# Redesigning a helical minibinder against a MarR-family regulator

Target, a MarR-family transcriptional regulator from Methanobrevibacter (possibly one domain of it): MGLEDEENVPTIPFISTIHRKYGIFLNHNMKDYNLSFGQYPILIRLYDEGPSTQQNLAKIFQLNESTITRALNKLEEKEYIEKHPDYENKRKNYVKVTPKGAKIAKEVMDYDEQWDKICSENLSEKEFEEFKTTLKKIYSTIVKREEK

Starting binder, a 94-residue helical minibinder: MLEKAKELVYEIAENIDDEEKTNELSEELLDIIKNKLSADELAELFKVFIEVAKENGGKILYGAGGAVYFKLYELASAIDDDASKLFEEFEENQ

## The site and the starting interface

MarR-family proteins are typically DNA-binding regulators. The binder covers a site built from several target helices and the loops between them. One region holds His19, Arg20, Gly23, Ile24, Asn27 and Lys31. Another holds the loop residues Leu35 to Gly38, and a third runs from Phe61 through Thr67, Arg70 and Ala71 to Lys74 and Lys78. The surface is therefore mixed: greasy patches sit beside several positive charges.

The starting binder meets it mainly with helices 4 and 5. On helix 4, Phe70 lies against target His19 and Arg20, Tyr73 and Glu74 against Phe37, Leu75 against Leu63, and Ile79 against Thr67, Arg70 and Ala71. On helix 5, Phe87 covers Gly23 and Ile24, while Glu88 and Glu91 form salt bridges with Lys31 and Arg20. At the start of helix 3, Asp40 pairs with Arg70. All structures and binding effects described here are computer predictions, and nothing has been measured.

## Around Arg20 and His19

The first mutant carries Glu91Ile, near the end of binder helix 5, and its predicted binding is weaker; the parent stays as it was. Glu91 forms a salt bridge with target Arg20 and also touches Ile24. Isoleucine keeps only the Ile24 contact. The likely reason is the lost charge pairing, since a greasy side chain cannot neutralize an arginine.

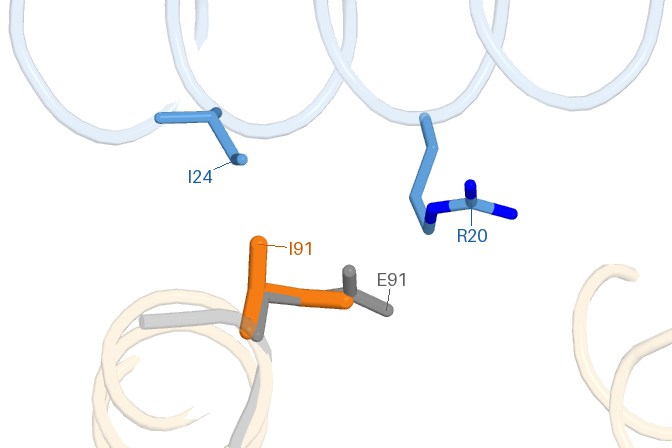
Close-up of Glu91Ile on the binder, with the old side chain in gray, the new one in orange and target residues Arg20 and Ile24 in blue. Dashes in these pictures mark polar contacts in a single prediction; the description keeps to bonds found in a majority of the models.

The next mutant combines Lys34Gln on helix 2 with Phe70Met on helix 4. It ranks higher than the parent and replaces it. Residue 34 sits at the margin, only lightly in contact with target Gln62 and Asn64 before and after. Met70 keeps the His19 and Arg20 contacts of Phe70 and adds Phe37, while binder Phe87 gains contact with Asn27. A flexible methionine may settle among these mixed neighbours more easily than a rigid ring, but the two mutations come together and their shares cannot be separated.

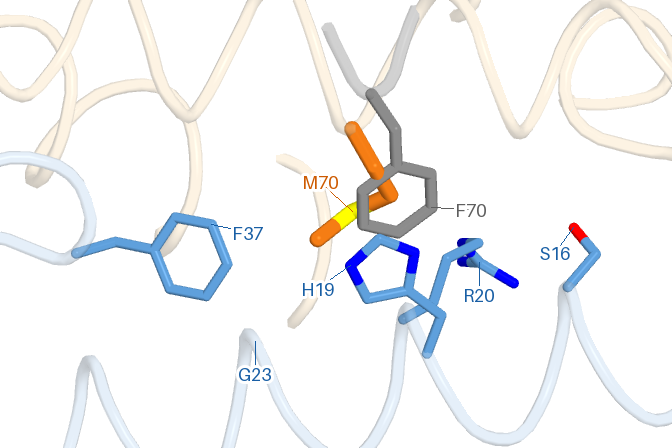
Close-up of Phe70Met, with target residues Ser16, His19, Arg20, Gly23 and Phe37.

## From Leu63 across to Asn27

Leu75Ser on helix 4 and Ser84Leu on helix 5 are tried as a pair, and predicted binding is much weaker, so the parent is kept. Leu75 rests on target Leu63, a greasy match that serine reduces to a faint touch. Leu84, by contrast, gains contact with Asn27 and Ser36, which serine hardly reaches. The mutant also loses the salt bridge from binder Asp81 to Lys78 and the contact of Phe87 with Asn27. The loss of nonpolar surface at 75 probably contributes, though the pair leaves the blame undivided.

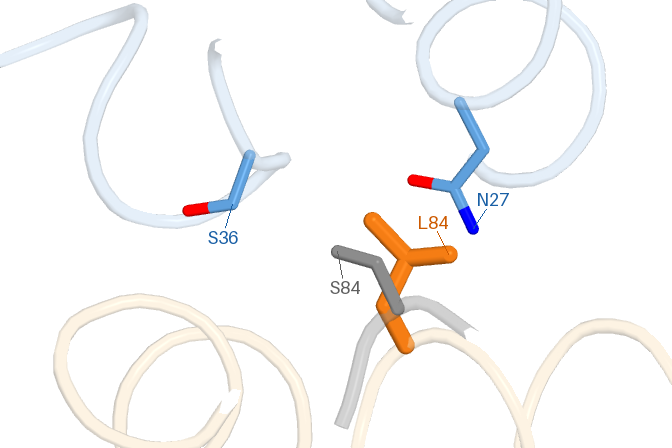
Close-up of Ser84Leu, with target residues Asn27 and Ser36.

Ile79Leu on helix 4 and Phe87Ile on helix 5 follow together, and this mutant is computed to be strongly unfavorable; it is not carried forward. Leu79 retains all the contacts of Ile79, with target Thr67, Arg70 and Ala71. At 87 the change is stark: phenylalanine covers Gly23, Ile24 and Asn27, whereas isoleucine holds no lasting contact with the target. Losing the large aromatic surface there is the likelier cause, although Ile79Leu is not cleared by this test.

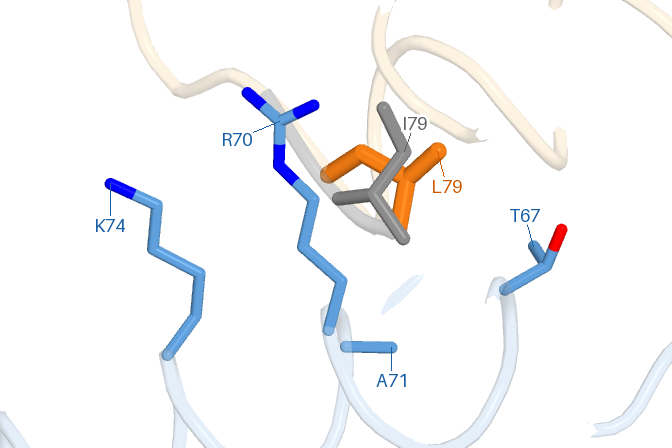
Close-up of Ile79Leu, with target residues Thr67, Arg70, Ala71 and Lys74.

Ser84Asp, a single mutation on helix 5, gives stronger predicted binding and becomes the new parent. The serine makes little contact with target Asn27 and Ser36. The aspartate lies against both, its side chain hydrogen-bonds to the backbone of Phe37, and its own backbone hydrogen-bonds to Asn27. Binder Ser77 also gains hydrogen bonds to Ser36 and to the Phe37 backbone, while Tyr73 gives up its bond to Asn27. An acidic, hydrogen-bonding side chain plausibly suits this polar spot.

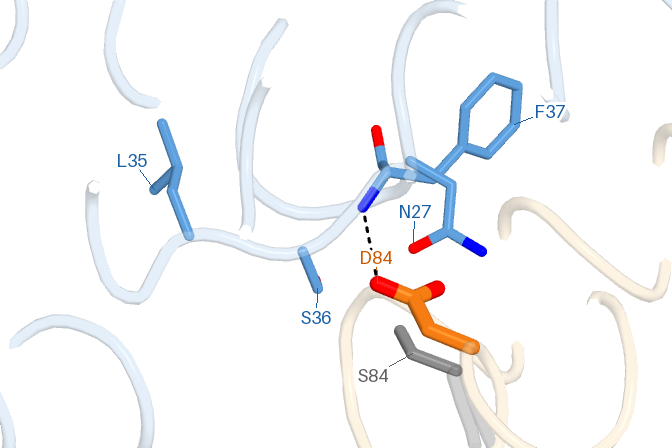
Close-up of Ser84Asp, with target residues Asn27, Leu35, Ser36 and Phe37.

## Helix 4 along the target surface

Tyr62Gln, in a binder loop, is joined with Met70His on helix 4. Predicted binding is reduced, and the parent stands. Tyr62 only grazes target Arg20, and glutamine loses even that. His70 gains hydrogen bonds to Ser16 and His19 but gives up Phe37, and elsewhere Asp84 loses its backbone bond to Asn27. The new hydrogen bonds evidently do not compensate in the prediction; exchanging a flexible, nonpolar side chain for a polar ring may be part of the cost, but the double change hides which mutation matters more.

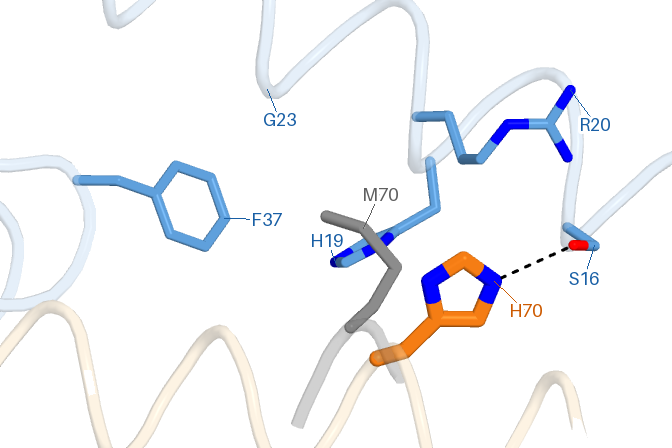
Close-up of Met70His, with target residues Ser16, His19, Arg20, Gly23 and Phe37.

With Ile79Val, also on helix 4, predicted binding is essentially unchanged, and the parent is retained. Valine still lies against target Thr67 and Arg70 but no longer reaches Ala71, while the backbone of binder Ala39 picks up a hydrogen bond to Ser66. Valine is one carbon smaller and just as nonpolar, which probably explains why so little changes.

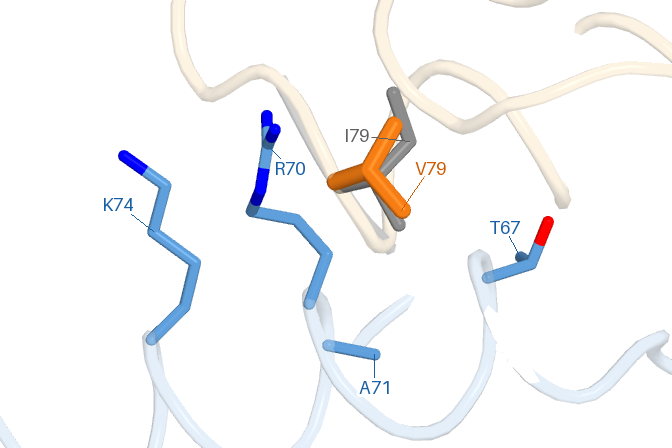
Close-up of Ile79Val, with target residues Thr67, Arg70, Ala71 and Lys74.

One residue earlier, Ala78Val ranks far lower than the parent and is dropped. Ala78 sits against target Gly38, and its backbone hydrogen-bonds to Gln39. Valine keeps both interactions and even adds contact with Ala71. The losses are next door, where Ser77 no longer bonds to Ser36 or the Phe37 backbone and leaves Phe37 altogether. The extra bulk probably disturbs a snug fit.

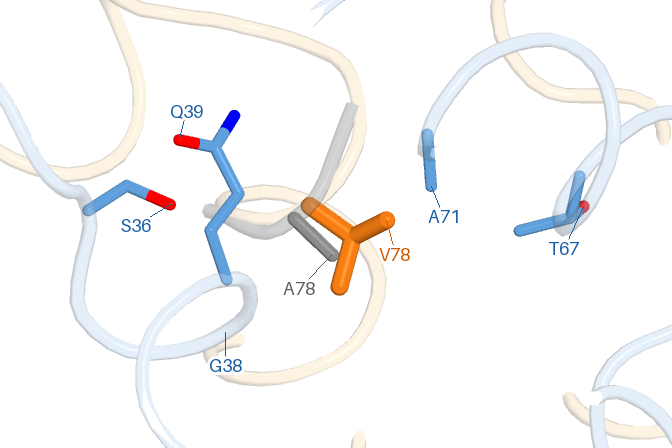
Close-up of Ala78Val, with target residues Ser36, Gly38, Gln39, Thr67 and Ala71.

Tyr73Arg, still on helix 4, is computed to be strongly unfavorable, and the parent remains. Tyr73 lies against target Phe37. Arginine keeps that contact and adds a hydrogen bond to Asn27, yet Met70 loses Phe37 and Leu75 loses Leu63. A charged side chain is probably a poor substitute for an aromatic one beside Phe37, and one added hydrogen bond does not make up for it.

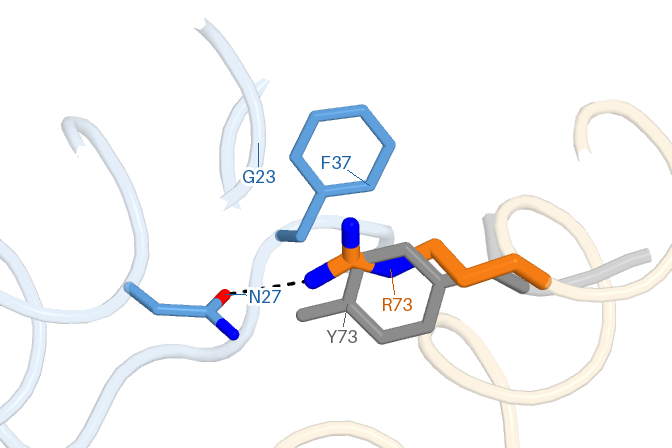
Close-up of Tyr73Arg, with target residues Gly23, Asn27 and Phe37.

## Where helices 3, 4 and 5 meet the target

Met70Tyr on helix 4 and Asp84Ser on helix 5 are introduced together; predicted binding is far weaker, and neither mutation is kept. Tyr70 holds on to target His19 and Arg20 but loses Phe37. Ser84 keeps a hydrogen bond to Asn27 but not the contact with Ser36 or the bond to the Phe37 backbone, and Ser77 loses its hydrogen bonds to Ser36 and Phe37. Fewer polar contacts around the loop probably contribute, but the design does not separate the two changes.

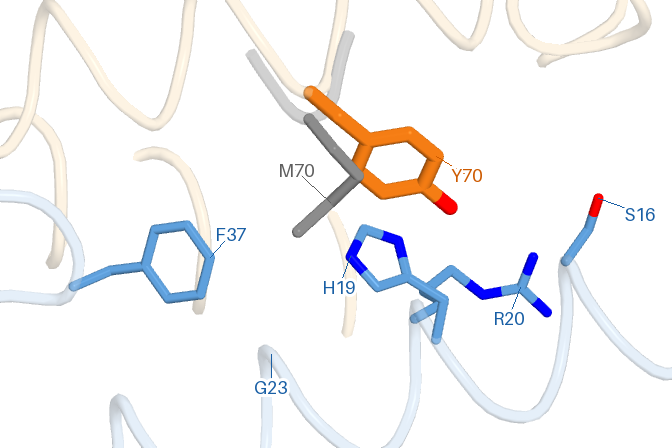
Close-up of Met70Tyr, with target residues Ser16, His19, Arg20, Gly23 and Phe37.

Ala39Pro, at the start of helix 3, and Phe87Tyr, on helix 5, make a mutant that ranks higher, and it becomes the parent. Pro39 keeps the contact with target Arg70 and adds Ser66. Tyr87 still covers Gly23 and Ile24, and its side chain now hydrogen-bonds to the backbone of Arg20. Tyr73 regains its hydrogen bond to Asn27. Tyrosine's hydroxyl plausibly helps by adding a polar contact without giving up the ring, though proline may deserve some or all of the credit.

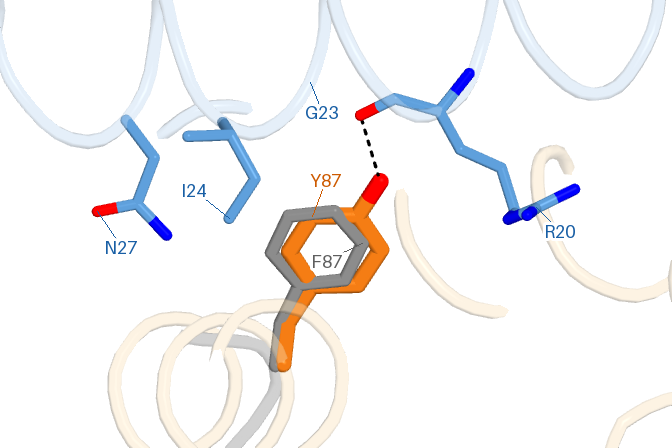
Close-up of Phe87Tyr, with target residues Arg20, Gly23, Ile24 and Asn27.

Met70Phe, tested alone on helix 4, makes predicted binding much weaker, so methionine stays. Here the contacts offer little explanation: phenylalanine touches the same target residues, His19, Arg20 and Phe37. The salt bridge of binder Asp81 moves from Lys74 to Lys78, a shift too small to account for much. A rigid ring may simply fit less well than a flexible chain.

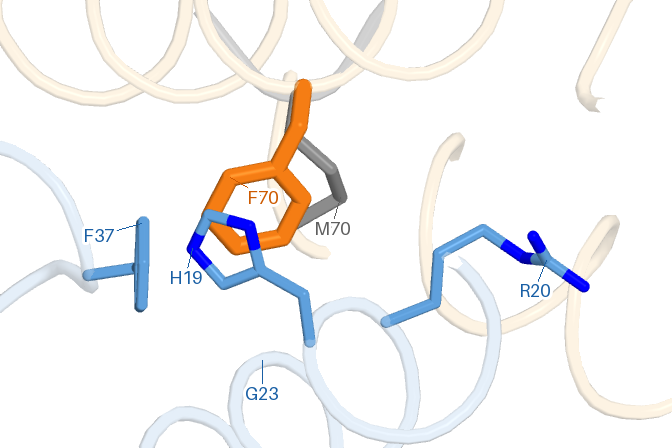
Close-up of Met70Phe, with target residues His19, Arg20, Gly23 and Phe37.

## Helix 5 beside Arg20, and positions off the interface

Glu91Gln on helix 5 gives weaker predicted binding, and the parent is unchanged. Glutamine is nearly the same size as glutamate but has no charge. It keeps target Ile24 and loses both the salt bridge and the contact with Arg20; the backbone bond from binder Leu61 to Ser16 goes too. The missing negative charge is the likely reason.

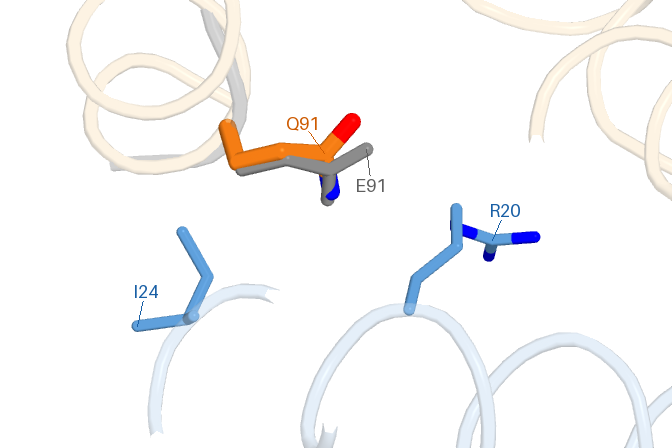
Close-up of Glu91Gln, with target residues Arg20 and Ile24.

Ile50Val, on helix 3, leaves predicted binding about the same, and the parent is kept. Neither side chain touches the target, and the only shift is Asp81 pairing with Lys78 instead of Lys74. So small a change, away from the interface, would be expected to matter little.

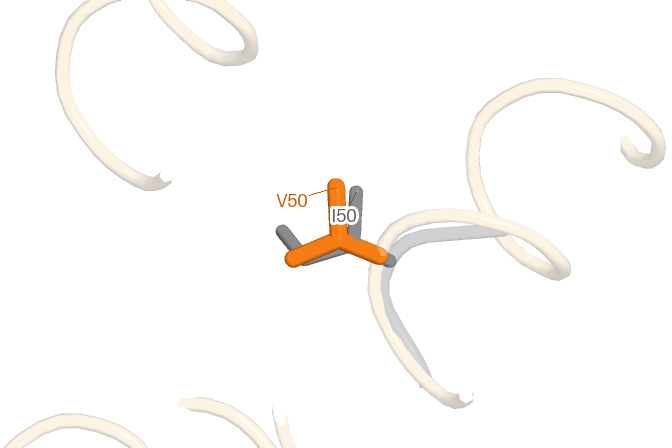
Close-up of Ile50Val on the binder, where no target residue is close enough to be drawn.

Glu19Ser on helix 2 and Glu91Ile on helix 5 are combined next, and the mutant ranks far below the parent, which stays. Residue 19 makes no target contact in either form. Ile91 keeps Ile24 but loses Arg20 and its salt bridge, and Leu61 loses its bond to Ser16. The lost charge at 91 is the likelier cause, though a contribution from residue 19 cannot be excluded.

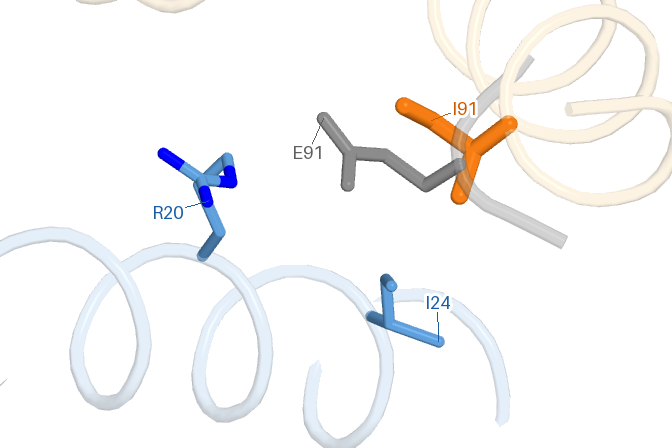
Close-up of Glu91Ile in the Glu19Ser + Glu91Ile mutant, with target residues Arg20 and Ile24.

Glu91Met, at the same helix 5 position, is computed to be highly unfavorable, and the parent holds. Methionine still lies against both Arg20 and Ile24, so contact is preserved while the salt bridge disappears, along with the Leu61 bond to Ser16. That points to charge, rather than reach, as what matters here.

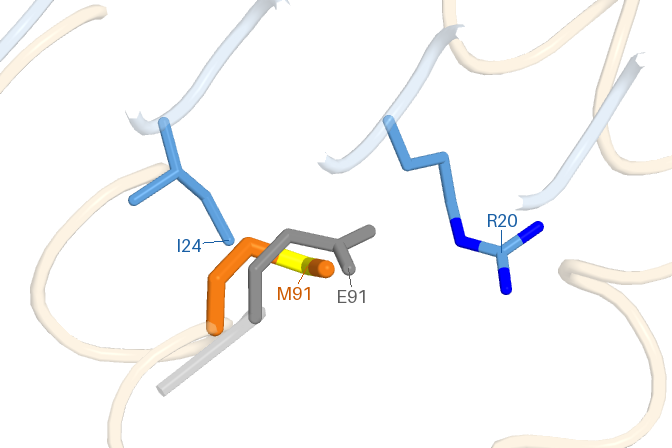
Close-up of Glu91Met, with target residues Arg20 and Ile24.

## The final design

The best design overall is the mutant that introduced Ala39Pro + Phe87Tyr. It differs from the start by Lys34Gln + Ala39Pro + Phe70Met + Ser84Asp + Phe87Tyr, and its predicted binding is far stronger, with a confidently modelled interface.

Final binder: MLEKAKELVYEIAENIDDEEKTNELSEELLDIIQNKLSPDELAELFKVFIEVAKENGGKILYGAGGAVYMKLYELASAIDDDADKLYEEFEENQ

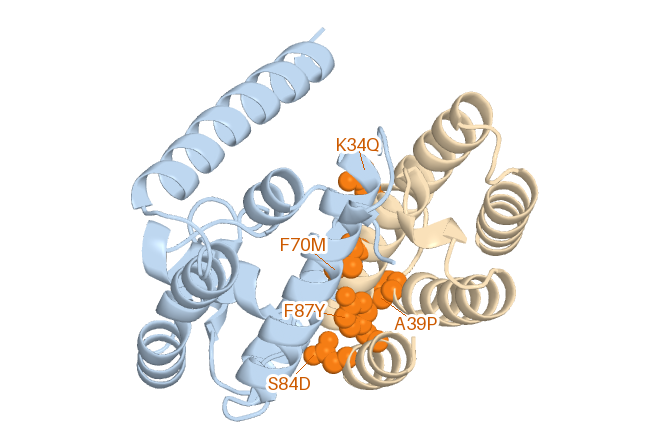
The whole final complex, with the target in pale blue, the binder in pale orange and the side chains that differ from the start as orange spheres.

## What this target wants from a binder

The predictions favor a negative charge at binder position 91, facing target Arg20: isoleucine, glutamine and methionine all fare worse there. Position 84 favors aspartate, which reaches Asn27 and the Phe37 loop; the gain over serine is seen in isolation, while the poor result for leucine comes from a double mutant. Position 87 appears to need a large aromatic residue over Gly23 and Ile24, with tyrosine a promising choice, although both tests there were paired with other changes.

Along helix 4, methionine is favored at 70. Phenylalanine is clearly worse when tested alone, and histidine and tyrosine also do poorly, but in company. Position 73 favors tyrosine over arginine beside Phe37, and 78 favors a small alanine against Gly38. Position 79 accepts valine as readily as isoleucine, with leucine unresolved. Leucine at 75 is a sensible match for Leu63, though its replacement was never tested alone.

What to avoid, then, is removing the acid near Arg20, adding bulk near Gly38, or placing a positive charge beside Phe37. A new contact is no guarantee of a gain: several mutants add one and are still predicted to bind less well.